# Fitting an antibody Fv to a charged face of glutaredoxin

Arginine and lysine are awkward to bind: their charged tips need polar partners, while their long stems suit hydrophobic contact. This largely helical face of glutaredoxin mixes both with tryptophan and leucine, so a binder must satisfy charge and shape together. All structures and binding outcomes here were computed by a predictive model, and none was measured.

Target sequence: MKAVVYSRDNCQWCDRVRQLFKSVDIKYIEYKYGVDYTKQEFQQEFGCDATFPQIQIDNKHIGGCKDTLHYLKTKNLI

Starting Fv: VH: EVQLVESGGGLVQPGGSLRLSCATSGYTDNIFADHWVRQAPGKGLEWVASIDTDDDTPNYNQRFKGRFTISLDKSKRTAYLQMNSLRAEDTAVYYCASDFIIFGLYWGQGTLVTVSS VL: DIQMTQSPSSLSASVGDRVTITCRASQSVDDDDGDFLHWYQQKPGKAPKVLISYDDLLASGVPSRFSGSGSGTDFTLTISSLQPEDFATYYCQHEYNDIATFGQGTKVEIK

A model of the two together, with the target as the first chain:
Amino acid sequence: MKAVVYSRDNCQWCDRVRQLFKSVDIKYIEYKYGVDYTKQEFQQEFGCDATFPQIQIDNKHIGGCKDTLHYLKTKNLI
Amino acid sequence: EVQLVESGGGLVQPGGSLRLSCATSGYTDNIFADHWVRQAPGKGLEWVASIDTDDDTPNYNQRFKGRFTISLDKSKRTAYLQMNSLRAEDTAVYYCASDFIIFGLYWGQGTLVTVSS
Amino acid sequence: DIQMTQSPSSLSASVGDRVTITCRASQSVDDDDGDFLHWYQQKPGKAPKVLISYDDLLASGVPSRFSGSGSGTDFTLTISSLQPEDFATYYCQHEYNDIATFGQGTKVEIK
Repeated sequence: MKAVVYSRDNCQWCDRVRQLFKSVDIKYIEYKYGVDYTKQEFQQEFGCDATFPQIQIDNKHIGGCKDTLHYLKTKNLI
Repeated sequence: EVQLVESGGGLVQPGGSLRLSCATSGYTDNIFADHWVRQAPGKGLEWVASIDTDDDTPNYNQRFKGRFTISLDKSKRTAYLQMNSLRAEDTAVYYCASDFIIFGLYWGQGTLVTVSS
Repeated sequence: DIQMTQSPSSLSASVGDRVTITCRASQSVDDDDGDFLHWYQQKPGKAPKVLISYDDLLASGVPSRFSGSGSGTDFTLTISSLQPEDFATYYCQHEYNDIATFGQGTKVEIK
């Protein structure tokens, strides 16, 4: 299982997602706002109302941190 | 399974000091913070302090004005609460609780601190 | 700092009743997609135990009659069909910047 995290600085839910993936041993790569992508690219990919973070698992867009928690619960990983 | 055991409570006179301990055992790799929470008799829960288990950063409830200090001995998997200048209103059951990120706080059984002449 | 106001302070209800407990945060901290809001049950003489994490995630082993909802400043714990073993005090707890804040509690008594 592989994950991708789209994050930003000063984001407590981004911190929580990192902690979550470490605790359940899910490998992830992280792209950071202002380093790896722009606001326009983020909104183009995820929508103009999208918030941080955005999570993909096995090439499927899952959503934010709360969506990821629910997804992992349905997979019995938490 | 994670187990938390508080110790060090007891009777102390006003102005005295006491050090509480919270020993943690089990699957502790997923604990990201340790907390102290107190409950006066017949009252609700009051957060006291926390400490980050990775970098040892403490956070305090400002109400205690520096009288309490949280610390962590990682080699013993034990968190401490040093309480100084104790007052009668500090009488409470003191719980330790661990931030187990997936499931919220996991709590010990508590230790009673009584501050009385 | 965030203050949590929980209501009601106490209630009495019959077995089978739907019970609703609310928490209100003094300000919203939900500028990212989620909340750090948890619910605990405490029975007399016992330590609290988690019922609901992250607004609505049911903890393992907790009966499905418990549910959580809400966002922003307003959060709700619901017991859909109150059972005798649900006599307890319930607390909400909010977390922001490593500071935990508890509501004052709601004591649930069975008629």

Numbering is sequential along each chain, not a standard antibody scheme. Binder residues are marked heavy or light, and unmarked residues belong to the target. Each trial was built on, and compared with, the best design so far, called the reference.

## Trial 1: heavy F103L

Heavy Phe103, in CDR-H3, had no steady contact with the target. Leucine came out ahead in the prediction and entered the reference. It grazed Leu69 and Ile78, while heavy Ile102 moved from Ile78 onto Arg16 and Gln19. The smaller side chain may have helped mainly by letting the loop settle differently.

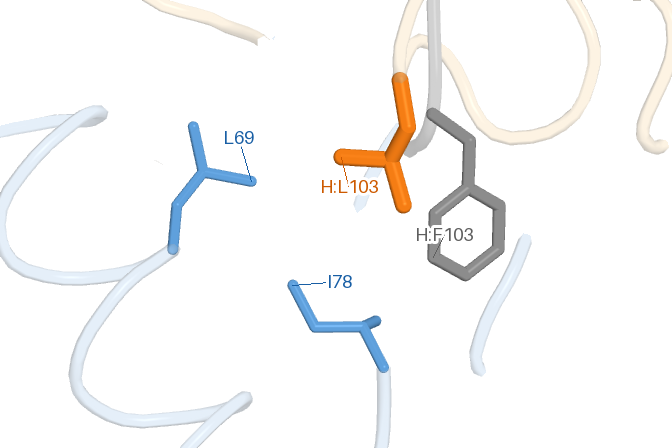
Heavy F103L near Leu69 and Ile78, with the old side chain gray, the new one orange and target residues blue. Throughout, dashed lines are the polar contacts of just the one model drawn; some don't hold up in repeat predictions, and the text doesn't count them.

## Trial 2: heavy D29P/light F36G

Heavy Asp29 made no stable contact, whereas light Phe36, in CDR-L1, lay against Gln12, Trp13 and Arg16. The predicted effect of the pair was negative. The proline found no partner, the glycine only brushed Trp13, and heavy Ile102 left Arg16 and Gln19. Losing the ring's packing is the likelier cause, although the proline may have contributed.

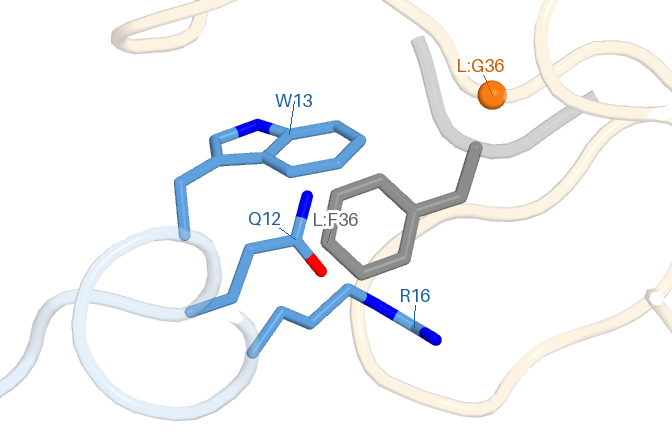
Light F36G beside Gln12, Trp13 and Arg16.

## Trial 3: heavy N30L

Heavy Asn30, in CDR-H1, rested on Ser23. With leucine there, the design came out behind in the prediction. The new side chain hardly reached Ser23, and heavy Ile102 again lost Arg16 and Gln19. A polar amide probably suits this serine better than a hydrocarbon does.

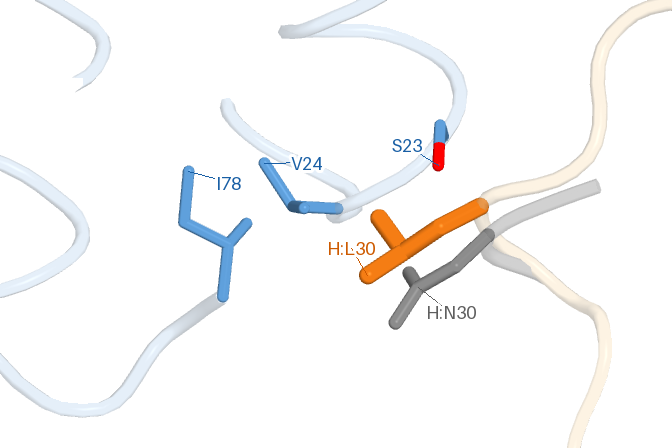
Heavy N30L near Ser23, Val24 and Ile78, with the old binder superposed on the new pose.

## Trial 4: light D31S

Light Asp31 made only glancing contact with Trp13. Serine had a negative predicted effect. It just reached Thr51, and the whole pose shifted, taking heavy Asn30 off Ser23 and heavy Ile102 off Arg16 and Gln19. The aspartate's own contacts do not explain this.

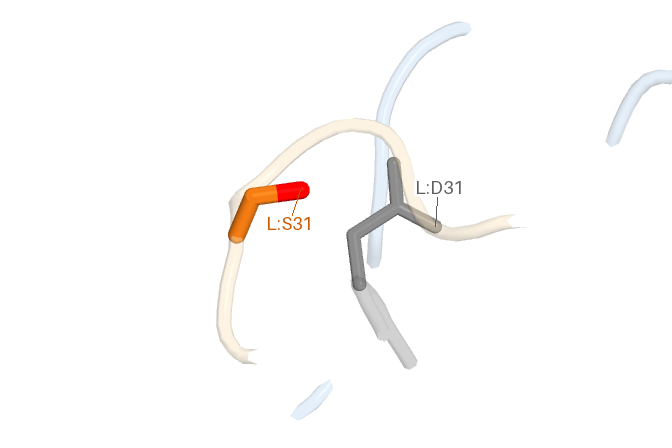
Light D31S, with the old binder superposed on the new pose and no target residue near enough to draw.

## Trial 5: heavy F32K/light D56N

Heavy Phe32 covered Gln19 and Ser23, and light Asp56, in CDR-L2, hydrogen-bonded to His70. This variant fell behind the reference in the prediction. The lysine kept only Gln19, while the asparagine preserved the hydrogen bond. Both substitutions made the binder more positive against a basic surface, a plausible cost that cannot be assigned to either alone.

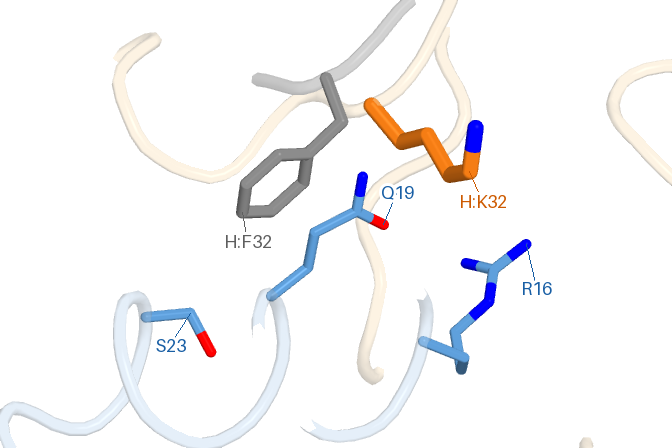
Heavy F32K with Arg16, Gln19 and Ser23.

## Trial 6: heavy D99N/light D33W

Heavy Asp99 formed a salt bridge with Arg16. Light Asp33 lay on Trp13 and hydrogen-bonded to the Cys65 backbone. Together the substitutions had a negative predicted effect. The tryptophan packed against Arg8 and Trp13, with a backbone hydrogen bond to the latter, but the asparagine only skimmed Arg16, and heavy Ile102 lost its packing. The broken salt bridge is a reasonable suspect, though the bulky indole could share the blame.

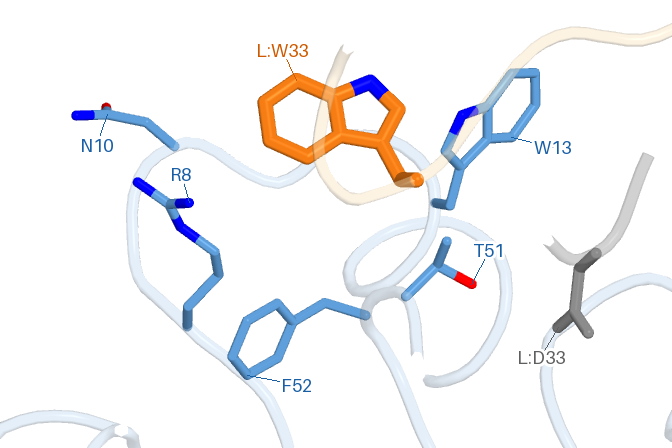
Light D33W among Arg8, Asn10, Trp13, Thr51 and Phe52, with the old binder superposed on the new pose.

## Trial 7: heavy I102T/light D55S

Heavy Ile102 sat against Arg16, Gln19 and Leu20, and light Asp55 was paired with the charge of Lys66. The variant came out far behind in the prediction. The model could not place it reliably, so no new contacts can be described. Lost hydrophobic packing, the lost salt bridge or both could account for this.

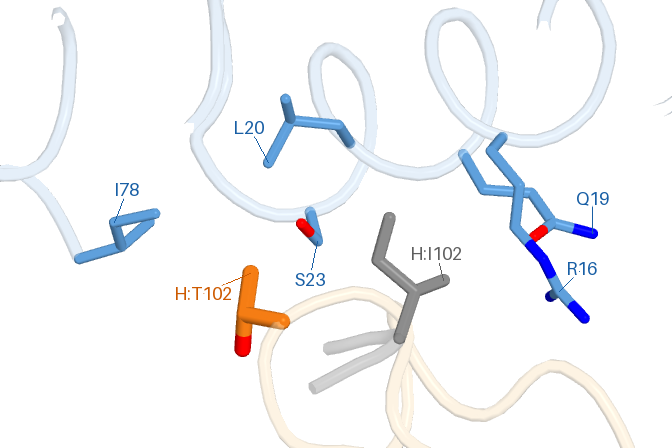
Heavy I102T, superposed on the reference pose, beside Arg16, Gln19, Leu20, Ser23 and Ile78.

## Trial 8: light L57Q

Light Leu57, in CDR-L2, packed against His70 and Lys73. The predicted effect of glutamine was strongly negative, and the binding mode became uncertain. A leucine can lie along a histidine ring and a lysine stem without needing hydrogen bonds, whereas an amide would probably have to give up water there for little return.

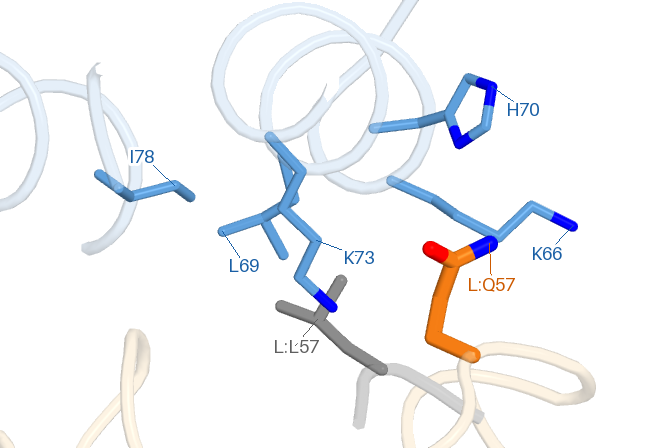
Light L57Q near Lys66, Leu69, His70, Lys73 and Ile78.

## Trial 9: light Y54L

Light Tyr54 lay across Trp13 and Leu69. Leucine put the design behind in the prediction. It held Leu69 but exchanged Trp13 for Lys66, and the pose shifted, with heavy Asp52 replacing heavy Asp99 as a salt-bridge partner of Arg16. The aromatic ring's reach to Trp13 seems to have helped position the binder.

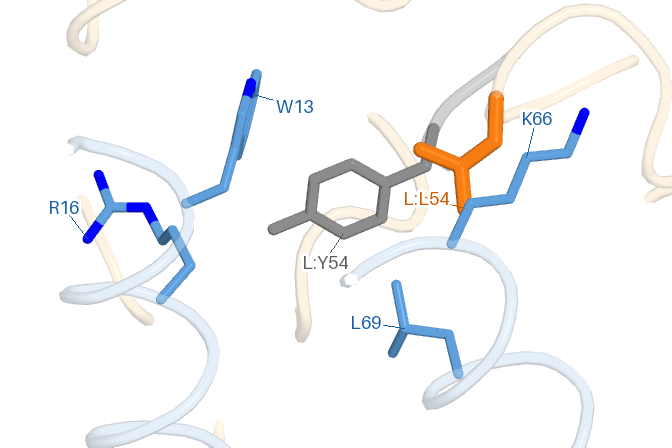
Light Y54L among Trp13, Arg16, Lys66 and Leu69.

## Trial 10: heavy I101E/light D32E

In the reference, heavy Ile101 scarcely met Ser23, and light Asp32 rested on Thr51. The pair came out ahead in the prediction, and both were carried forward. Heavy Glu101 remained marginal, but light Glu32 packed against Arg8, Thr51 and Phe52, formed a salt bridge with Arg8 and hydrogen-bonded to the Phe52 backbone. An extra methylene plausibly brought the carboxylate within reach of these loops, although neither substitution was tested alone.

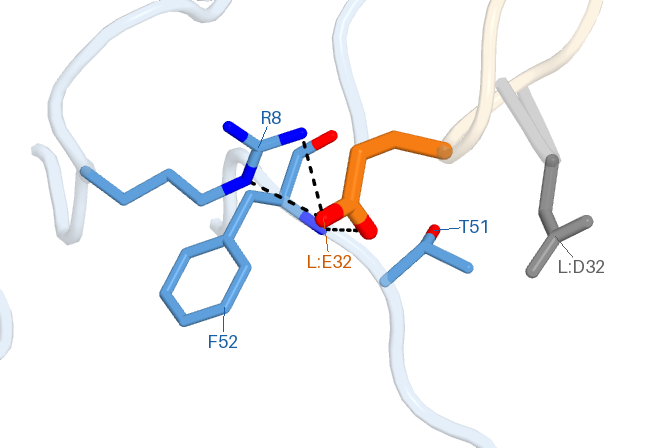
Light D32E with Arg8, Thr51 and Phe52.

## Trial 11: light F36M

By now light Phe36 packed only against Trp13. Methionine had a large positive predicted effect and joined the reference. It reached Gln12, Trp13 and Arg16, and the backbone of light Asp33 gained a hydrogen bond to Lys66. A flexible thioether side chain can probably follow this uneven surface more closely than a rigid ring.

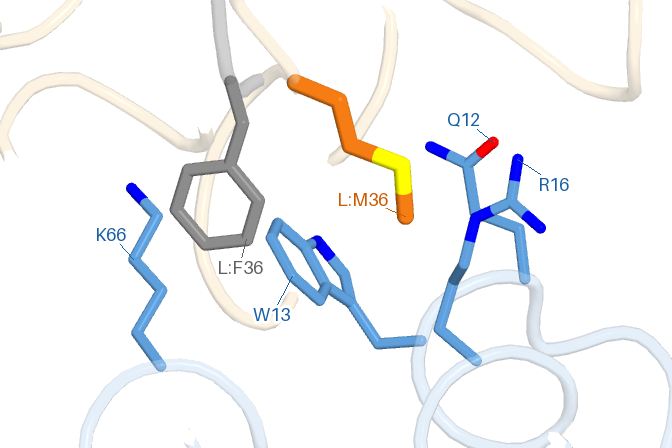
Light F36M beside Gln12, Trp13, Arg16 and Lys66.

## Trial 12: heavy F32Y

Heavy Phe32 now lay on Gln19 and Lys22. Tyrosine left the prediction essentially level and was not kept. It stayed on Gln19, left Lys22, and hydrogen-bonded to Ser23 and the Gln19 backbone. These bonds may simply have repaid the cost of taking a hydroxyl out of water.

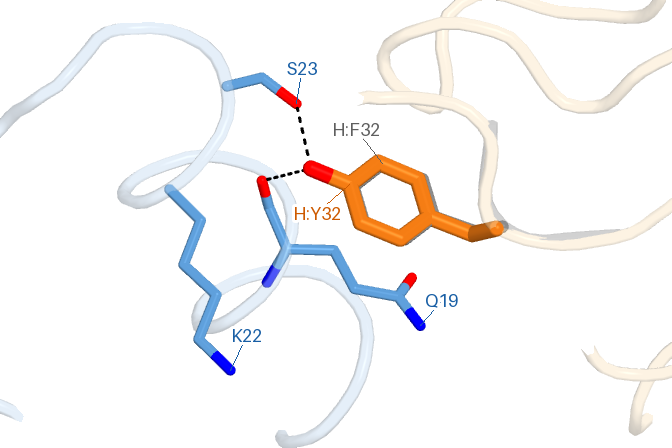
Heavy F32Y with Gln19, Lys22 and Ser23.

## Trial 13: heavy F32Y/light G34I

Heavy Phe32 touched Gln19 and Lys22, and the backbone of light Gly34 hydrogen-bonded to Trp13. The combination came out far behind in the prediction. The tyrosine engaged Gln19 and Ser23, but the isoleucine had no lasting contact, and light Glu32 lost its packing on Arg8 and its bond to Phe52. Since the tyrosine alone was neutral, the isoleucine is implicated, probably because its branched side chain distorted CDR-L1.

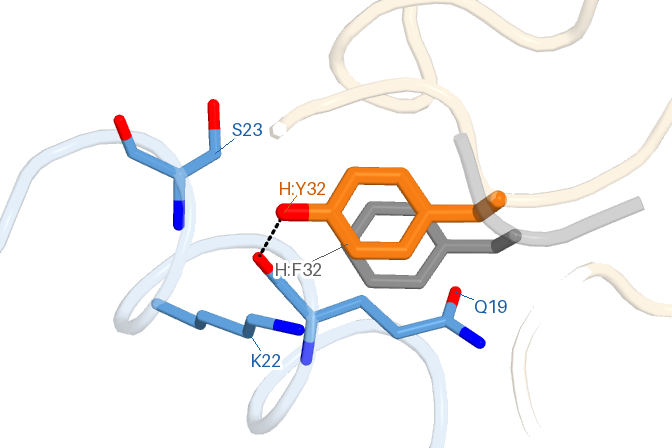
Heavy F32Y, from the double substitution, near Gln19, Lys22 and Ser23.

## Trial 14: light G34K

Here light Gly34, with its backbone bond to Trp13, was replaced alone. The predicted effect was negative. Lysine retained that bond, but light Glu32 left Thr51 and light Asp33 lost its hydrogen bonds to Lys66. Both replacements at this position disturbed their neighbors, suggesting that the loop needs glycine's small size or backbone freedom.

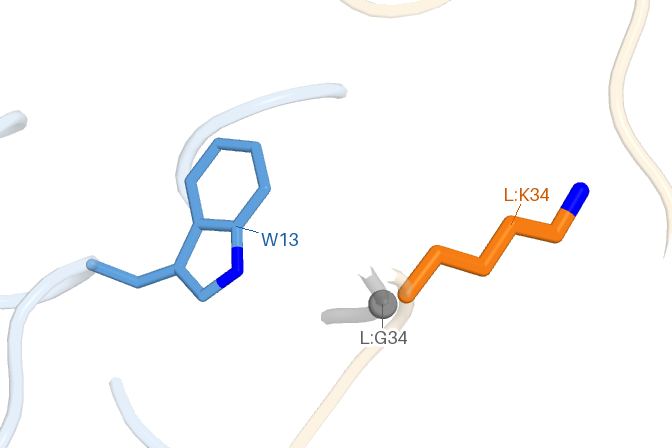
Light G34K beside Trp13.

## Trial 15: light M36A

Light Met36 spanned Gln12, Trp13 and Arg16. Shortening it to alanine left the design behind in the prediction. Only the Trp13 contact survived, and light Tyr54 lost a hydrogen bond to Arg16. As the glycine variant had hinted, this spot seems to need a side chain long enough to fill it.

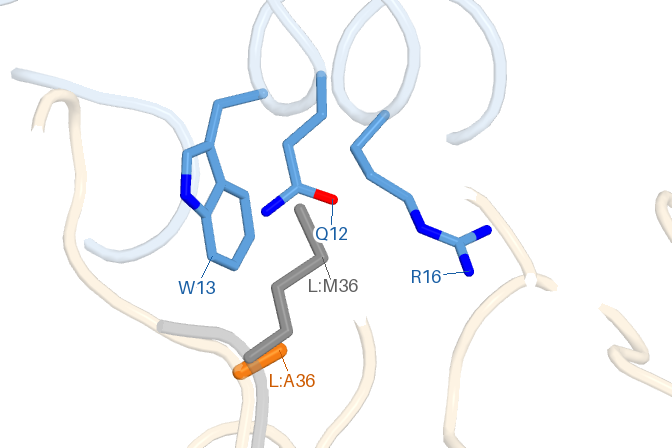
Light M36A with Gln12, Trp13 and Arg16.

## Trial 16: light D33G

Light Asp33 packed against Trp13 and Lys66 and hydrogen-bonded to the Cys65 and Lys66 backbone. Glycine made no appreciable difference to the prediction, so the aspartate stayed. Those contacts gave way to a backbone hydrogen bond with Trp13, and light Asp30 lost its own bond to that residue. Well connected as it was, the aspartate apparently offered little that a more flexible loop could not make up.

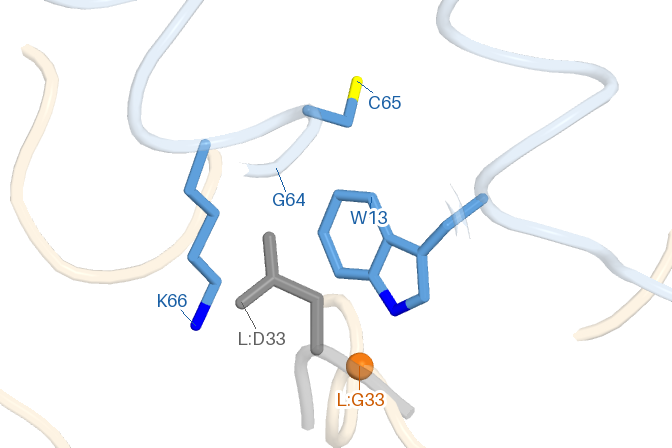
Light D33G near Trp13, Gly64, Cys65 and Lys66.

## Trial 17: heavy I102L

Heavy Ile102 still rested against Arg16, Gln19 and Leu20. Its isomer leucine had a strongly negative predicted effect. It touched the same residues, yet heavy Asp99 lost its salt bridge to Arg16, heavy Glu101 left Ser23, and light Asp30 lost its bond to Trp13. Moving the branch point may have displaced CDR-H3 or the arginine. The earlier threonine kept the branch but was smaller and polar, so both shape and hydrophobicity may matter.

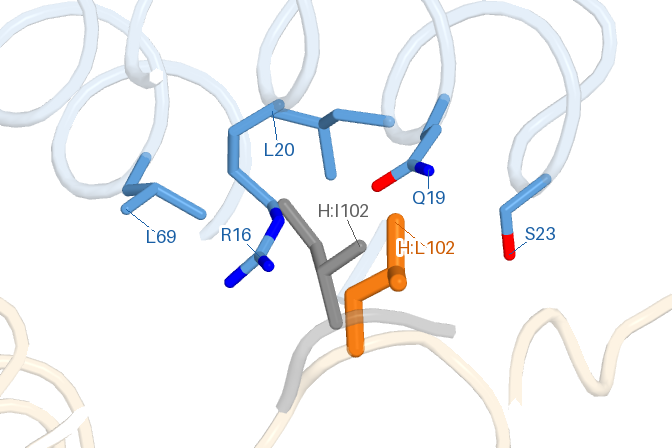
Heavy I102L among Arg16, Gln19, Leu20, Ser23 and Leu69.

## Trial 18: heavy F32Y/light E95G

Heavy Phe32 lay on Gln19 and Lys22, while light Glu95, in CDR-L3, formed a salt bridge with Arg16. In the prediction this pair finished far behind. Neither new residue held a contact, and light Glu32 lost its Arg8 packing and Phe52 hydrogen bond. Given that tyrosine was tolerated alone, removing the glutamate probably released an anchor on which distant contacts depended.

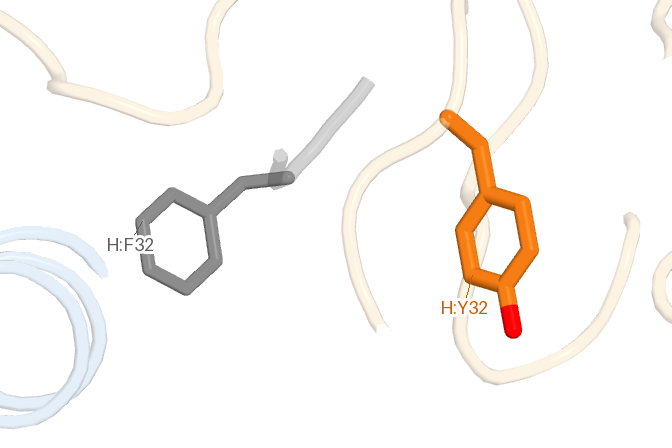
Heavy F32Y, with the old binder superposed on the new pose and no target residue near enough to draw.

## The resulting design

The best design was the reference from trial 11, carrying heavy I101E/F103L and light D32E/F36M. It came out far ahead of the starting Fv in the prediction, with a confidently modelled interface.

Final Fv: VH: EVQLVESGGGLVQPGGSLRLSCATSGYTDNIFADHWVRQAPGKGLEWVASIDTDDDTPNYNQRFKGRFTISLDKSKRTAYLQMNSLRAEDTAVYYCASDFEILGLYWGQGTLVTVSS VL: DIQMTQSPSSLSASVGDRVTITCRASQSVDDEDGDMLHWYQQKPGKAPKVLISYDDLLASGVPSRFSGSGSGTDFTLTISSLQPEDFATYYCQHEYNDIATFGQGTKVEIK

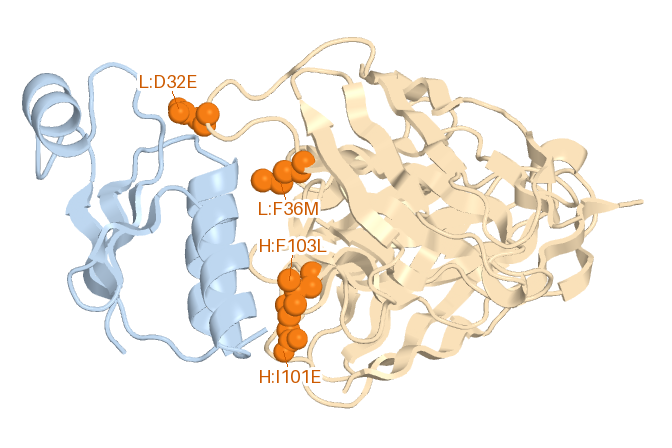
The final complex, with the target pale blue, the binder pale orange and side chains that differ from the start as orange spheres.

## What this target wants from a binder

The predictions favor carboxylates placed against the basic residues: light Glu95 and heavy Asp99 at Arg16, light Glu32 at Arg8, and light Asp55 at Lys66. The evidence is firmest for light Glu95, since the others changed only alongside substitutions never tested alone.

Between these charges, they favor closely fitted packing: flexible light Met36 over Gln12, Trp13 and Arg16, aromatic light Tyr54 across Trp13 and Leu69, nonpolar light Leu57 against His70 and Lys73, and β-branched heavy Ile102 at Leu20. Leucine was preferred to phenylalanine at heavy 103, near Ile78. Heavy 32 accepted either phenylalanine or tyrosine, and light 33 either aspartate or glycine.

The predictions argue against neutralizing the acids around Arg16, shortening light 36, making light 57 polar or adding a side chain at light Gly34. They also favor leaving heavy Asn30 and light Asp31 in place, modest as their contacts were. Even an isomer that keeps its own contacts can cost predicted binding if its neighbors lose theirs.